User: The target is the transcriptional regulator MraZ from Neisseriaceae.

Target sequence: MFGGVHELSIDSKGRLAIPAKFRDLLVRHYTPSLVVTVEARTHLVMYPEAEWQKTAENLQAMNVSGNPAARMFRDLMLNHAETLDLDASGRILLPPSLRRRVQFDKEVTLVGRADRLELWNRERWEANMNAVLDMDPDELAEQLDKAGFRL

Starting nanobody: QVQLVESGGGLVQAGGSLRLSCAASGRTDSINIMGWFRQAPGKEREFVAAILVGFDTTYYADSVKGRFTISRDNAKNTVYLQMNSLKPEDTAVYYCAAVIFRGIDYDFGEDNYYWGQGTQVTVSS

Backbone model:
């Protein structure tokens, strides 16, 4: 299970050192690789290959008939997926095209989300967290309700 | 919260053109799709066009392909619908919509979109 928030930097060649805790999980329970794609403007998502296979099968099985948003979401995730191998130093090389699409700078935040990782521009992550913390309680309840989530 | 405000509707002769605008405000940095739907009297609301924000991907209903063009101004968080070669059957209230992706588990039903209040387009013969 991936968890926690890690502030990291992308080096001059576009490489990212994967935290040791996550590397250990990949080696012991999966393969030493991550499938990277986009699901939003705000971040990249990265999956162990086995978890990506499950996700890709679910995306392929989505009923997109008469639903352009669902089709656009499925196509976004499937079309931009790339497999990245960890090198001997535990780094991955982020494709420049994917970095441009989420407007990455040097400073990034890696977030564990149980069966996947999210990689955010650091300033955007901080802005997102501040927006949530500053949200009117009534607005937050409405947003959670739209997402089908109850506390 | 995302708020959407449409403008640019009106009355136009068949064969004419109109340009609709939709300005987004609020938490706009999470919007993944902006687009247009329309609803004629006595009919269900139907898809017209959409743009995937941050990408060059656009989608159109078959009934408007070649006549309508969707575009976006990122600096203003505004999408446009250029409607050319208008026909009386294009008469409808046009609604702007915004979609935020919540992952593959969510129902992409239209009740989960953010909606504008609509702008009337009337095409006379």
């Amino acid at each position: 299970m991936f968890g926690g928030v890690h502030e990291l930097s992308i080096d001059s060649k576009g490489r990212l050192a994967i935290p040791a805790k996550f590397r250990d999980l990949l080696v012991r329970h999966y393969t030493p690789s991550l499938v990277v794609t986009v699901e939003a403007r705000t971040h990249l998502v990265m999956y162990p290959e086995a978890e990506w296979q499950k996700t890709a099968e679910n995306l392929q099985a989505m009923n997109v008939s008469g639903n352009p948003a669902a089709r656009m979401f499925r196509d976004l995730m499937l079309n931009h997926a790339e497999t990245l191998d960890l090198d001997a130093s535990g780094r991955i090389l982020l494709p420049p095209s994917l970095r441009r699409r989420v407007q990455f700078d040097k400073e990034v935040t890696l977030v564990g989300r149980a069966d996947r990782l999210e990689l955010w521009n650091r300033e955007r992550w901080e802005a997102n967290m501040n927006a949530v913390l500053d949200m009117d309680p009534d607005e937050l309840a409405e947003q959670l309700d739209k997402a089908g989530f109850r506390l | 919260q995302v708020q959407l405000v449409e403008s640019g509707g009106g009355l136009v002769q068949a064969g004419g053109s109109l340009r609709l605008s939709c300005a987004a405000s609020g938490r706009t940095d999470s919007i993944n799709i902006m687009g247009w739907f329309r609803q004629a009297p006595g009919k269900e609301r139907e898809f017209v066009a959409a743009i995937l924000v941050g990408f060059d991907t656009t989608y159109y209903a078959d009934s408007v392909k070649g006549r309508f063009t969707i575009s976006r101004d990122n600096a203003k968080n505004t999408v446009y619908l250029q409607m050319n070669s208008l026909k009386p059957e294009d008469t409808a209230v046009y609604y702007c919509a915004a979609v935020i992706f919540r992952g593959i588990d969510y129902d992409f039903g239209e009740d989960n979109y953010y909606w504008g209040q609509g702008t009337q387009v009337t095409v006379s013969s």

Expert: Every structure and binding outcome here is a prediction, and none is measured.

User: With the starting nanobody as the baseline, what does Phe55Tyr do?

Expert: It is predicted to be neutral. In CDR2, tyrosine keeps phenylalanine's packing against target Leu76, His80 and Arg101, though not Val38. Either aromatic ring seems to suit this patch. The baseline stays.

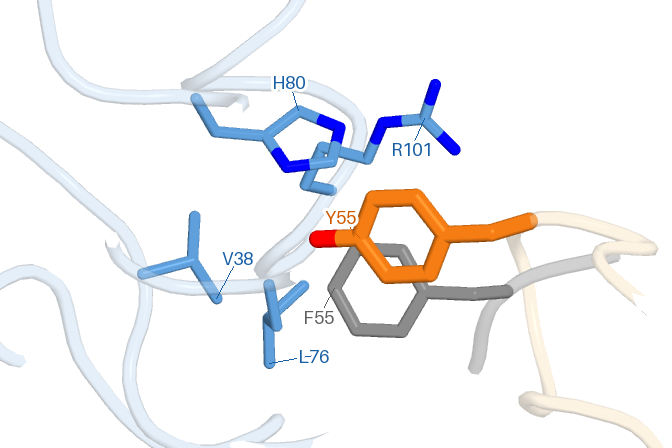
Phe55Tyr, with the old side chain gray, the new one orange, and target Val38, Leu76, His80 and Arg101 blue. These views use one predicted model apiece and draw its polar contacts as dashes; only those that persist from model to model count as bonds in the text.

User: What about Thr57Ser + Arg102Leu?

Expert: Computed binding is about level, so neither is kept. CDR2 residue 57 only grazes target Met72 either way, while CDR3 residue 102 trades a faint touch on target Gln143 for one on Ala147. Binder Tyr59 loses its hydrogen bond to target Asp75 without evident net cost.

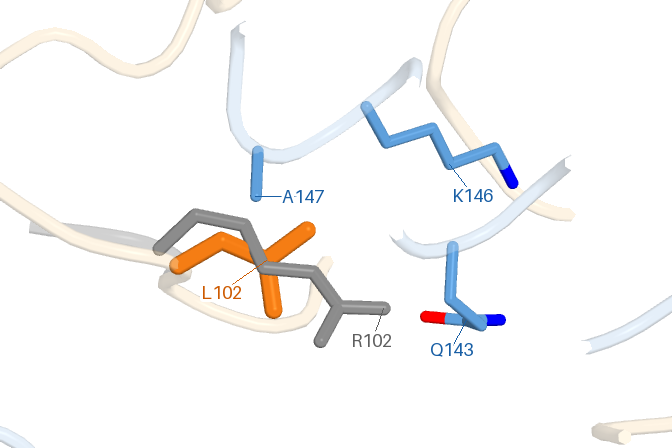
Arg102Leu near target Gln143, Lys146 and Ala147.

User: And Phe55Val + Tyr113Asp + Tyr114Met?

Expert: This mutant is far less likely to bind, by the model, and is dropped. It removes the ring lying against target Leu76 and His80, along with CDR3 tyrosines that contact target Ala69 and hydrogen-bond to Gln143. Lost aromatic surface may be responsible, but there is no reliable pose to show the new contacts.

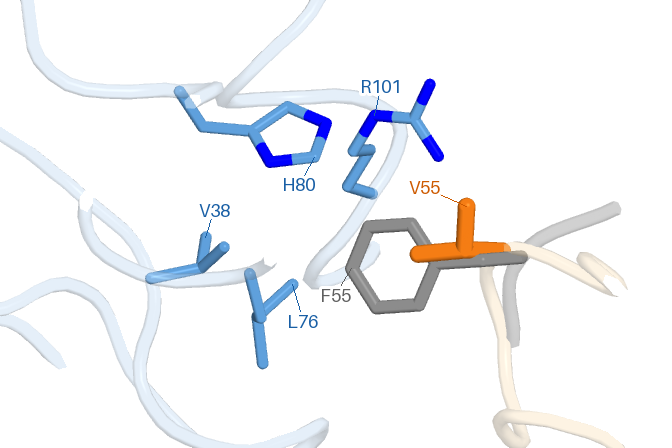
Phe55Val laid onto the baseline pose, with target Val38, Leu76, His80 and Arg101.

User: How does Asn32Gln + Gly109Ser + Tyr113Trp fare?

Expert: The modelled interaction gets weaker, so the baseline holds. In CDR1, Asn32 rests on target Ala40, whereas the longer glutamine reaches Phe73 and hydrogen-bonds to the Glu39 backbone. Binder Phe101 loses its packing on target Phe73 and Leu76, perhaps crowded out. The CDR3 mutations leave their own contacts much the same, but could also contribute.

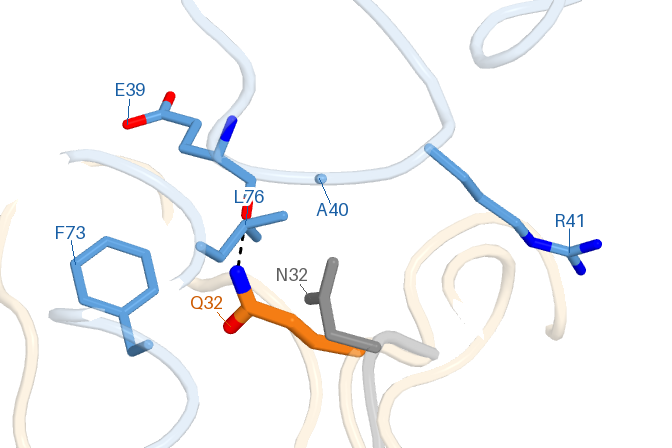
Asn32Gln among target Glu39, Ala40, Arg41, Phe73 and Leu76.

User: What happens with Val53Ile + Arg102Leu + Ile104Pro?

Expert: Computed binding goes down, and the mutant is set aside. Residue 53 still meets target Arg41, and residue 102 has little contact to lose. The larger change is in CDR3, where Ile104 nestles against target Thr55, Asn58, Leu59 and Phe73, but proline only brushes Arg116. Binder Phe101 also leaves target Leu76. Proline's short reach and rigid backbone probably fit this hydrophobic patch poorly.

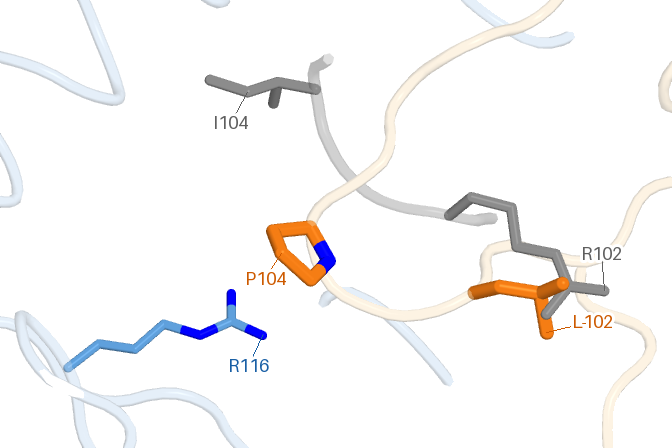
Ile104Pro and Arg102Leu with target Arg116, the old binder laid onto the new pose.

User: Asn32Phe + Gly54Asn?

Expert: The pair is predicted to be strongly deleterious and is not kept. In the baseline, Asn32 touches target Ala40, and CDR2 Gly54 skims target Arg41 and Arg101. Larger residues may not fit there, but the mutant cannot be placed with confidence, so the cause is uncertain.

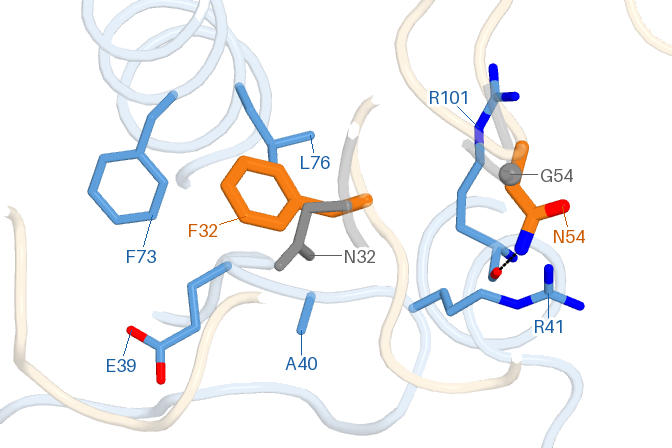
Asn32Phe and Gly54Asn near target Glu39, Ala40, Arg41 and Arg101.

User: What does Tyr106His change?

Expert: Computed binding hardly moves, and the baseline stays. Neither side chain at this CDR3 position makes lasting contact with the target, which likely explains the tolerance.

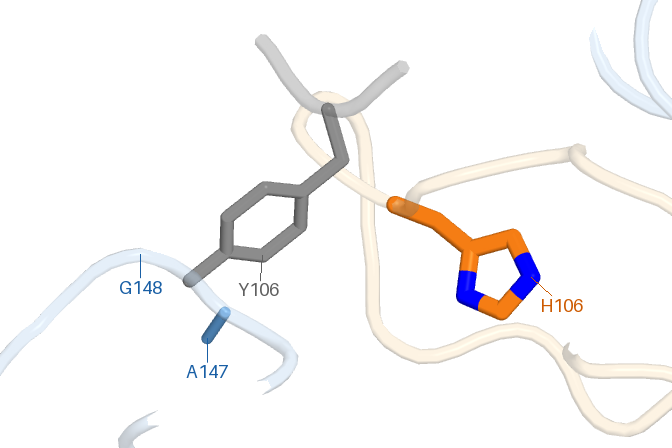
Tyr106His with target Ala147 and Gly148.

User: And Phe108Val + Tyr114Trp?

Expert: Together they are predicted to be neutral and are not carried forward. In CDR3, valine gives up target Met62 but retains Ala69, Ala70, Phe73 and the backbone hydrogen bond to Asn67. Trp114 loses the bond to target Gln143. Gains elsewhere may compensate, including a salt bridge from binder Asp29 to target Arg124.

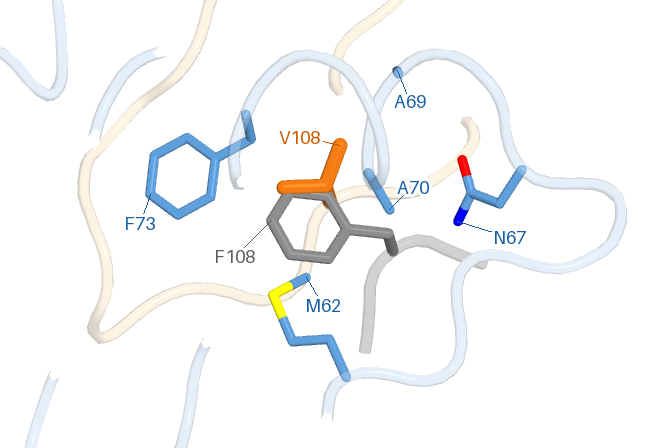
Phe108Val beside target Met62, Asn67, Ala69, Ala70 and Phe73.

User: How about Ser30Ile?

Expert: The modelled interaction gets stronger, making this the new baseline. Serine in CDR1 scarcely reaches target Thr42, while isoleucine packs against it, and binder Asp29 gains the salt bridge to target Arg124. The larger nonpolar side chain plausibly fills a gap and steadies the loop.

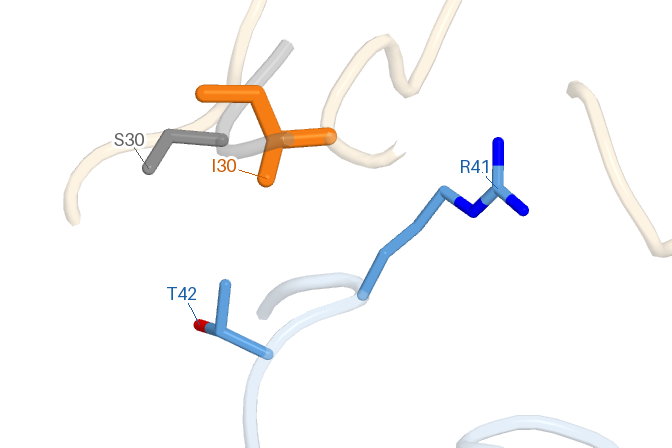
Ser30Ile beside target Arg41 and Thr42.

User: What comes of Thr57Tyr + Phe101Trp?

Expert: Computed binding goes up, and both join the baseline. Where threonine only grazes target Met72, Tyr57 lies against Met72 and Asp75 and hydrogen-bonds to the latter. In CDR3, Trp101 keeps target Phe73, loses Leu76 and adds a hydrogen bond to the Glu39 backbone. Both new rings combine packing with a polar group, which may outweigh losing binder Asp29's salt bridge. Their separate effects are unknown.

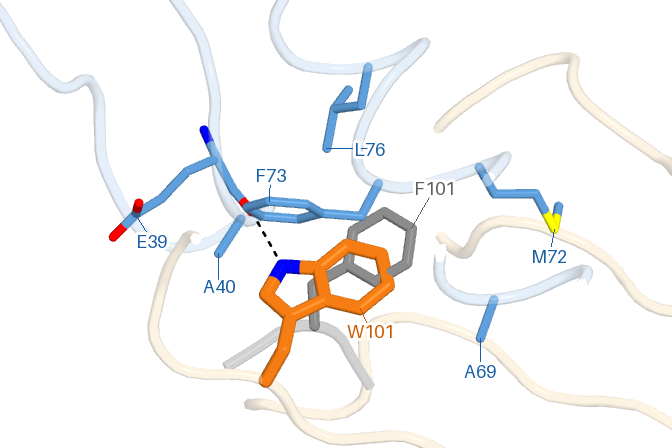
Phe101Trp among target Glu39, Met72, Phe73 and Leu76.

User: And Asn32Asp + Trp101Phe + Asp105Gly?

Expert: This mutant is more likely to bind, by the model, and becomes the baseline. Asn32 has only glancing contact with target Ala40 and Arg41; aspartate settles against both and hydrogen-bonds to the Arg41 backbone. Its negative charge may suit that arginine. The restored Phe101 trades the Glu39 bond for packing across target Ala40, Met72, Phe73 and Leu76. CDR3 residue 105 has no stable contact either way.

Binder Asp29 regains its salt bridge, and binder Tyr57 shifts to bond with target His80. No single mutation can take the credit.

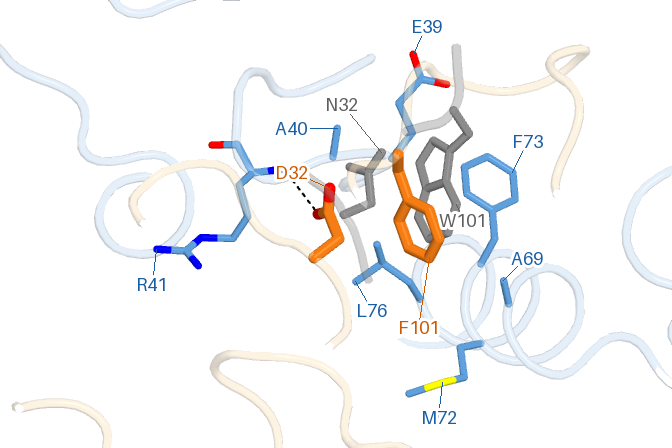
Trp101Phe and Asn32Asp with target Ala40, Arg41, Met72, Phe73 and Leu76.

User: What about Ile30Ser + Tyr57Ser + Ile104Pro?

Expert: The combination is predicted to be deleterious, so the baseline stands. The serines give up the packing on target Thr42 and the bond to His80. Pro104 keeps target Phe73 but loses Leu59 and the backbone hydrogen bond to Glu39, possibly because proline has no amide hydrogen to donate.

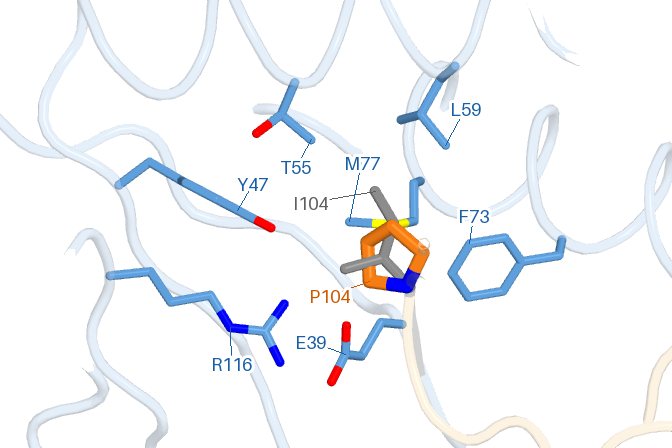
Ile104Pro with target Glu39, Thr55, Leu59 and Phe73.

User: And Asp32Asn + Tyr57Ser + Ile104Pro?

Expert: Computed binding goes down sharply, and none is kept. Asn32 retains target Ala40 but loses Arg41, Ser57 loses target His80, and Pro104 meets target Met77 instead of Glu39, Leu59 and Phe73. Binder Asp29 and Ile30 lose their contacts too. Since the previous mutant shares Tyr57Ser + Ile104Pro, the steeper fall suggests that Asp32 matters more than Ile30 in this setting.

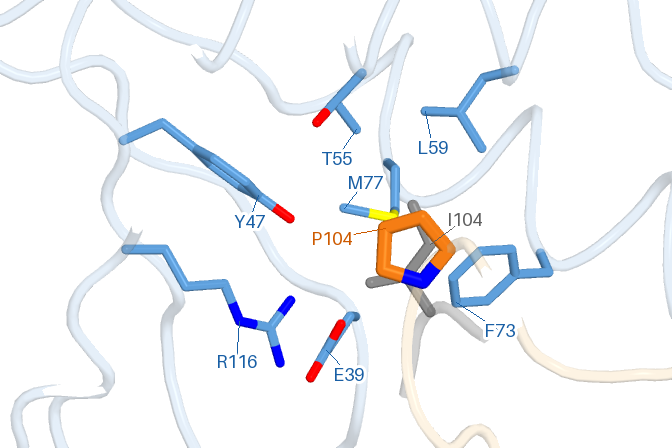
Ile104Pro with target Glu39, Leu59, Phe73 and Met77.

User: How does Ala50Asn + Phe108Val do?

Expert: The modelled interaction gets much weaker, leaving the baseline in place. CDR2 residue 50 still touches target Met72, but Val108 loses target Ala69 and Phe73, keeping Ala70 and gaining a backbone bond to Asn67. The pose shifts, bringing binder Arg102 near the like-charged target Arg113. Because Phe108Val appears in an earlier neutral mutant, polar asparagine against methionine is a plausible cause, though the backgrounds differ.

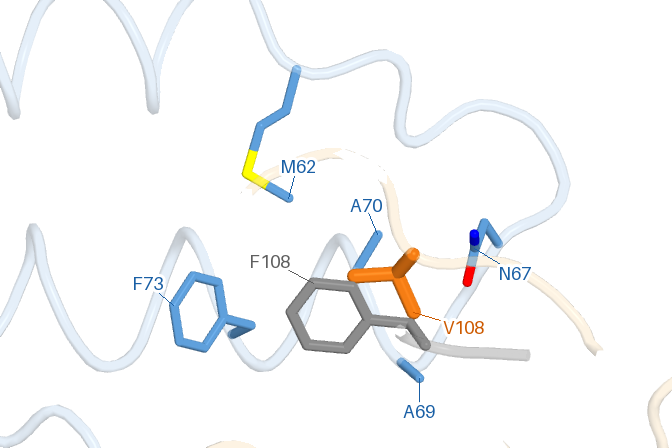
Phe108Val near target Met62, Asn67, Ala69, Ala70 and Phe73.

User: What does Gly109Asp do?

Expert: It is predicted to be neutral and is not adopted. Neither residue at this CDR3 position holds a target contact. Nearby changes may balance out, as binder Tyr59 trades target Met72 and Asp75 for Pro68 and a hydrogen bond to Arg71.

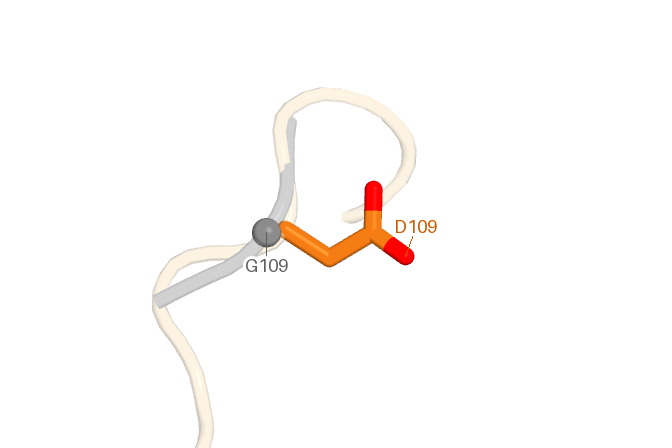
Gly109Asp, with no target residue close enough to draw.

User: Which design is best overall?

Expert: The one carrying Ser30Ile + Asn32Asp + Thr57Tyr + Asp105Gly. By the model, it is far more likely to bind than the start, with moderate confidence in its interface.

Final sequence: QVQLVESGGGLVQAGGSLRLSCAASGRTDIIDIMGWFRQAPGKEREFVAAILVGFDYTYYADSVKGRFTISRDNAKNTVYLQMNSLKPEDTAVYYCAAVIFRGIGYDFGEDNYYWGQGTQVTVSS

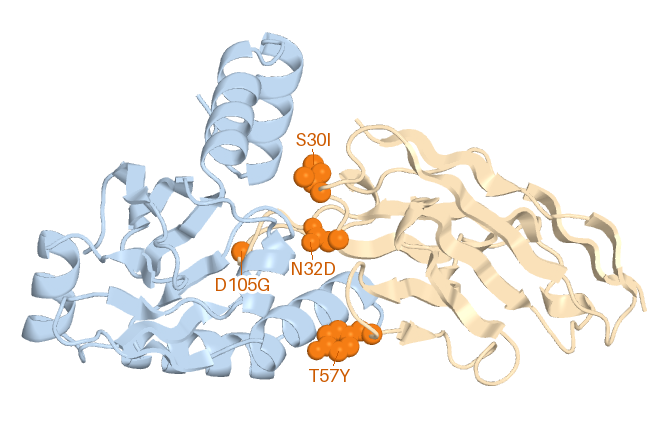
The final complex, with the target pale blue, the binder pale orange and side chains that differ from the start as orange spheres.

User: What does this target want from a binder?

Expert: The predictions favor hydrophobic coverage of the target's helical surface around Ala69, Met72, Phe73 and Leu76. Binder Ile33, Ala50, Leu52, Phe101, Ile104 and Phe108 supply it, together with either Phe or Tyr at 55.

Around that core, they favor Ile30 against target Thr42, Asp32 beside target Arg41, Asp29 paired with target Arg124, and Tyr57 reaching target His80. Of these, only Ile30 has its predicted benefit isolated. Binder positions 106 and 109 tolerate the substitutions tried.

The predictions disfavor mutants with proline at 104, glutamine or phenylalanine at 32, asparagine at 50, or combined loss of the rings at 55, 113 and 114. Each of these warnings rests on mutations made together.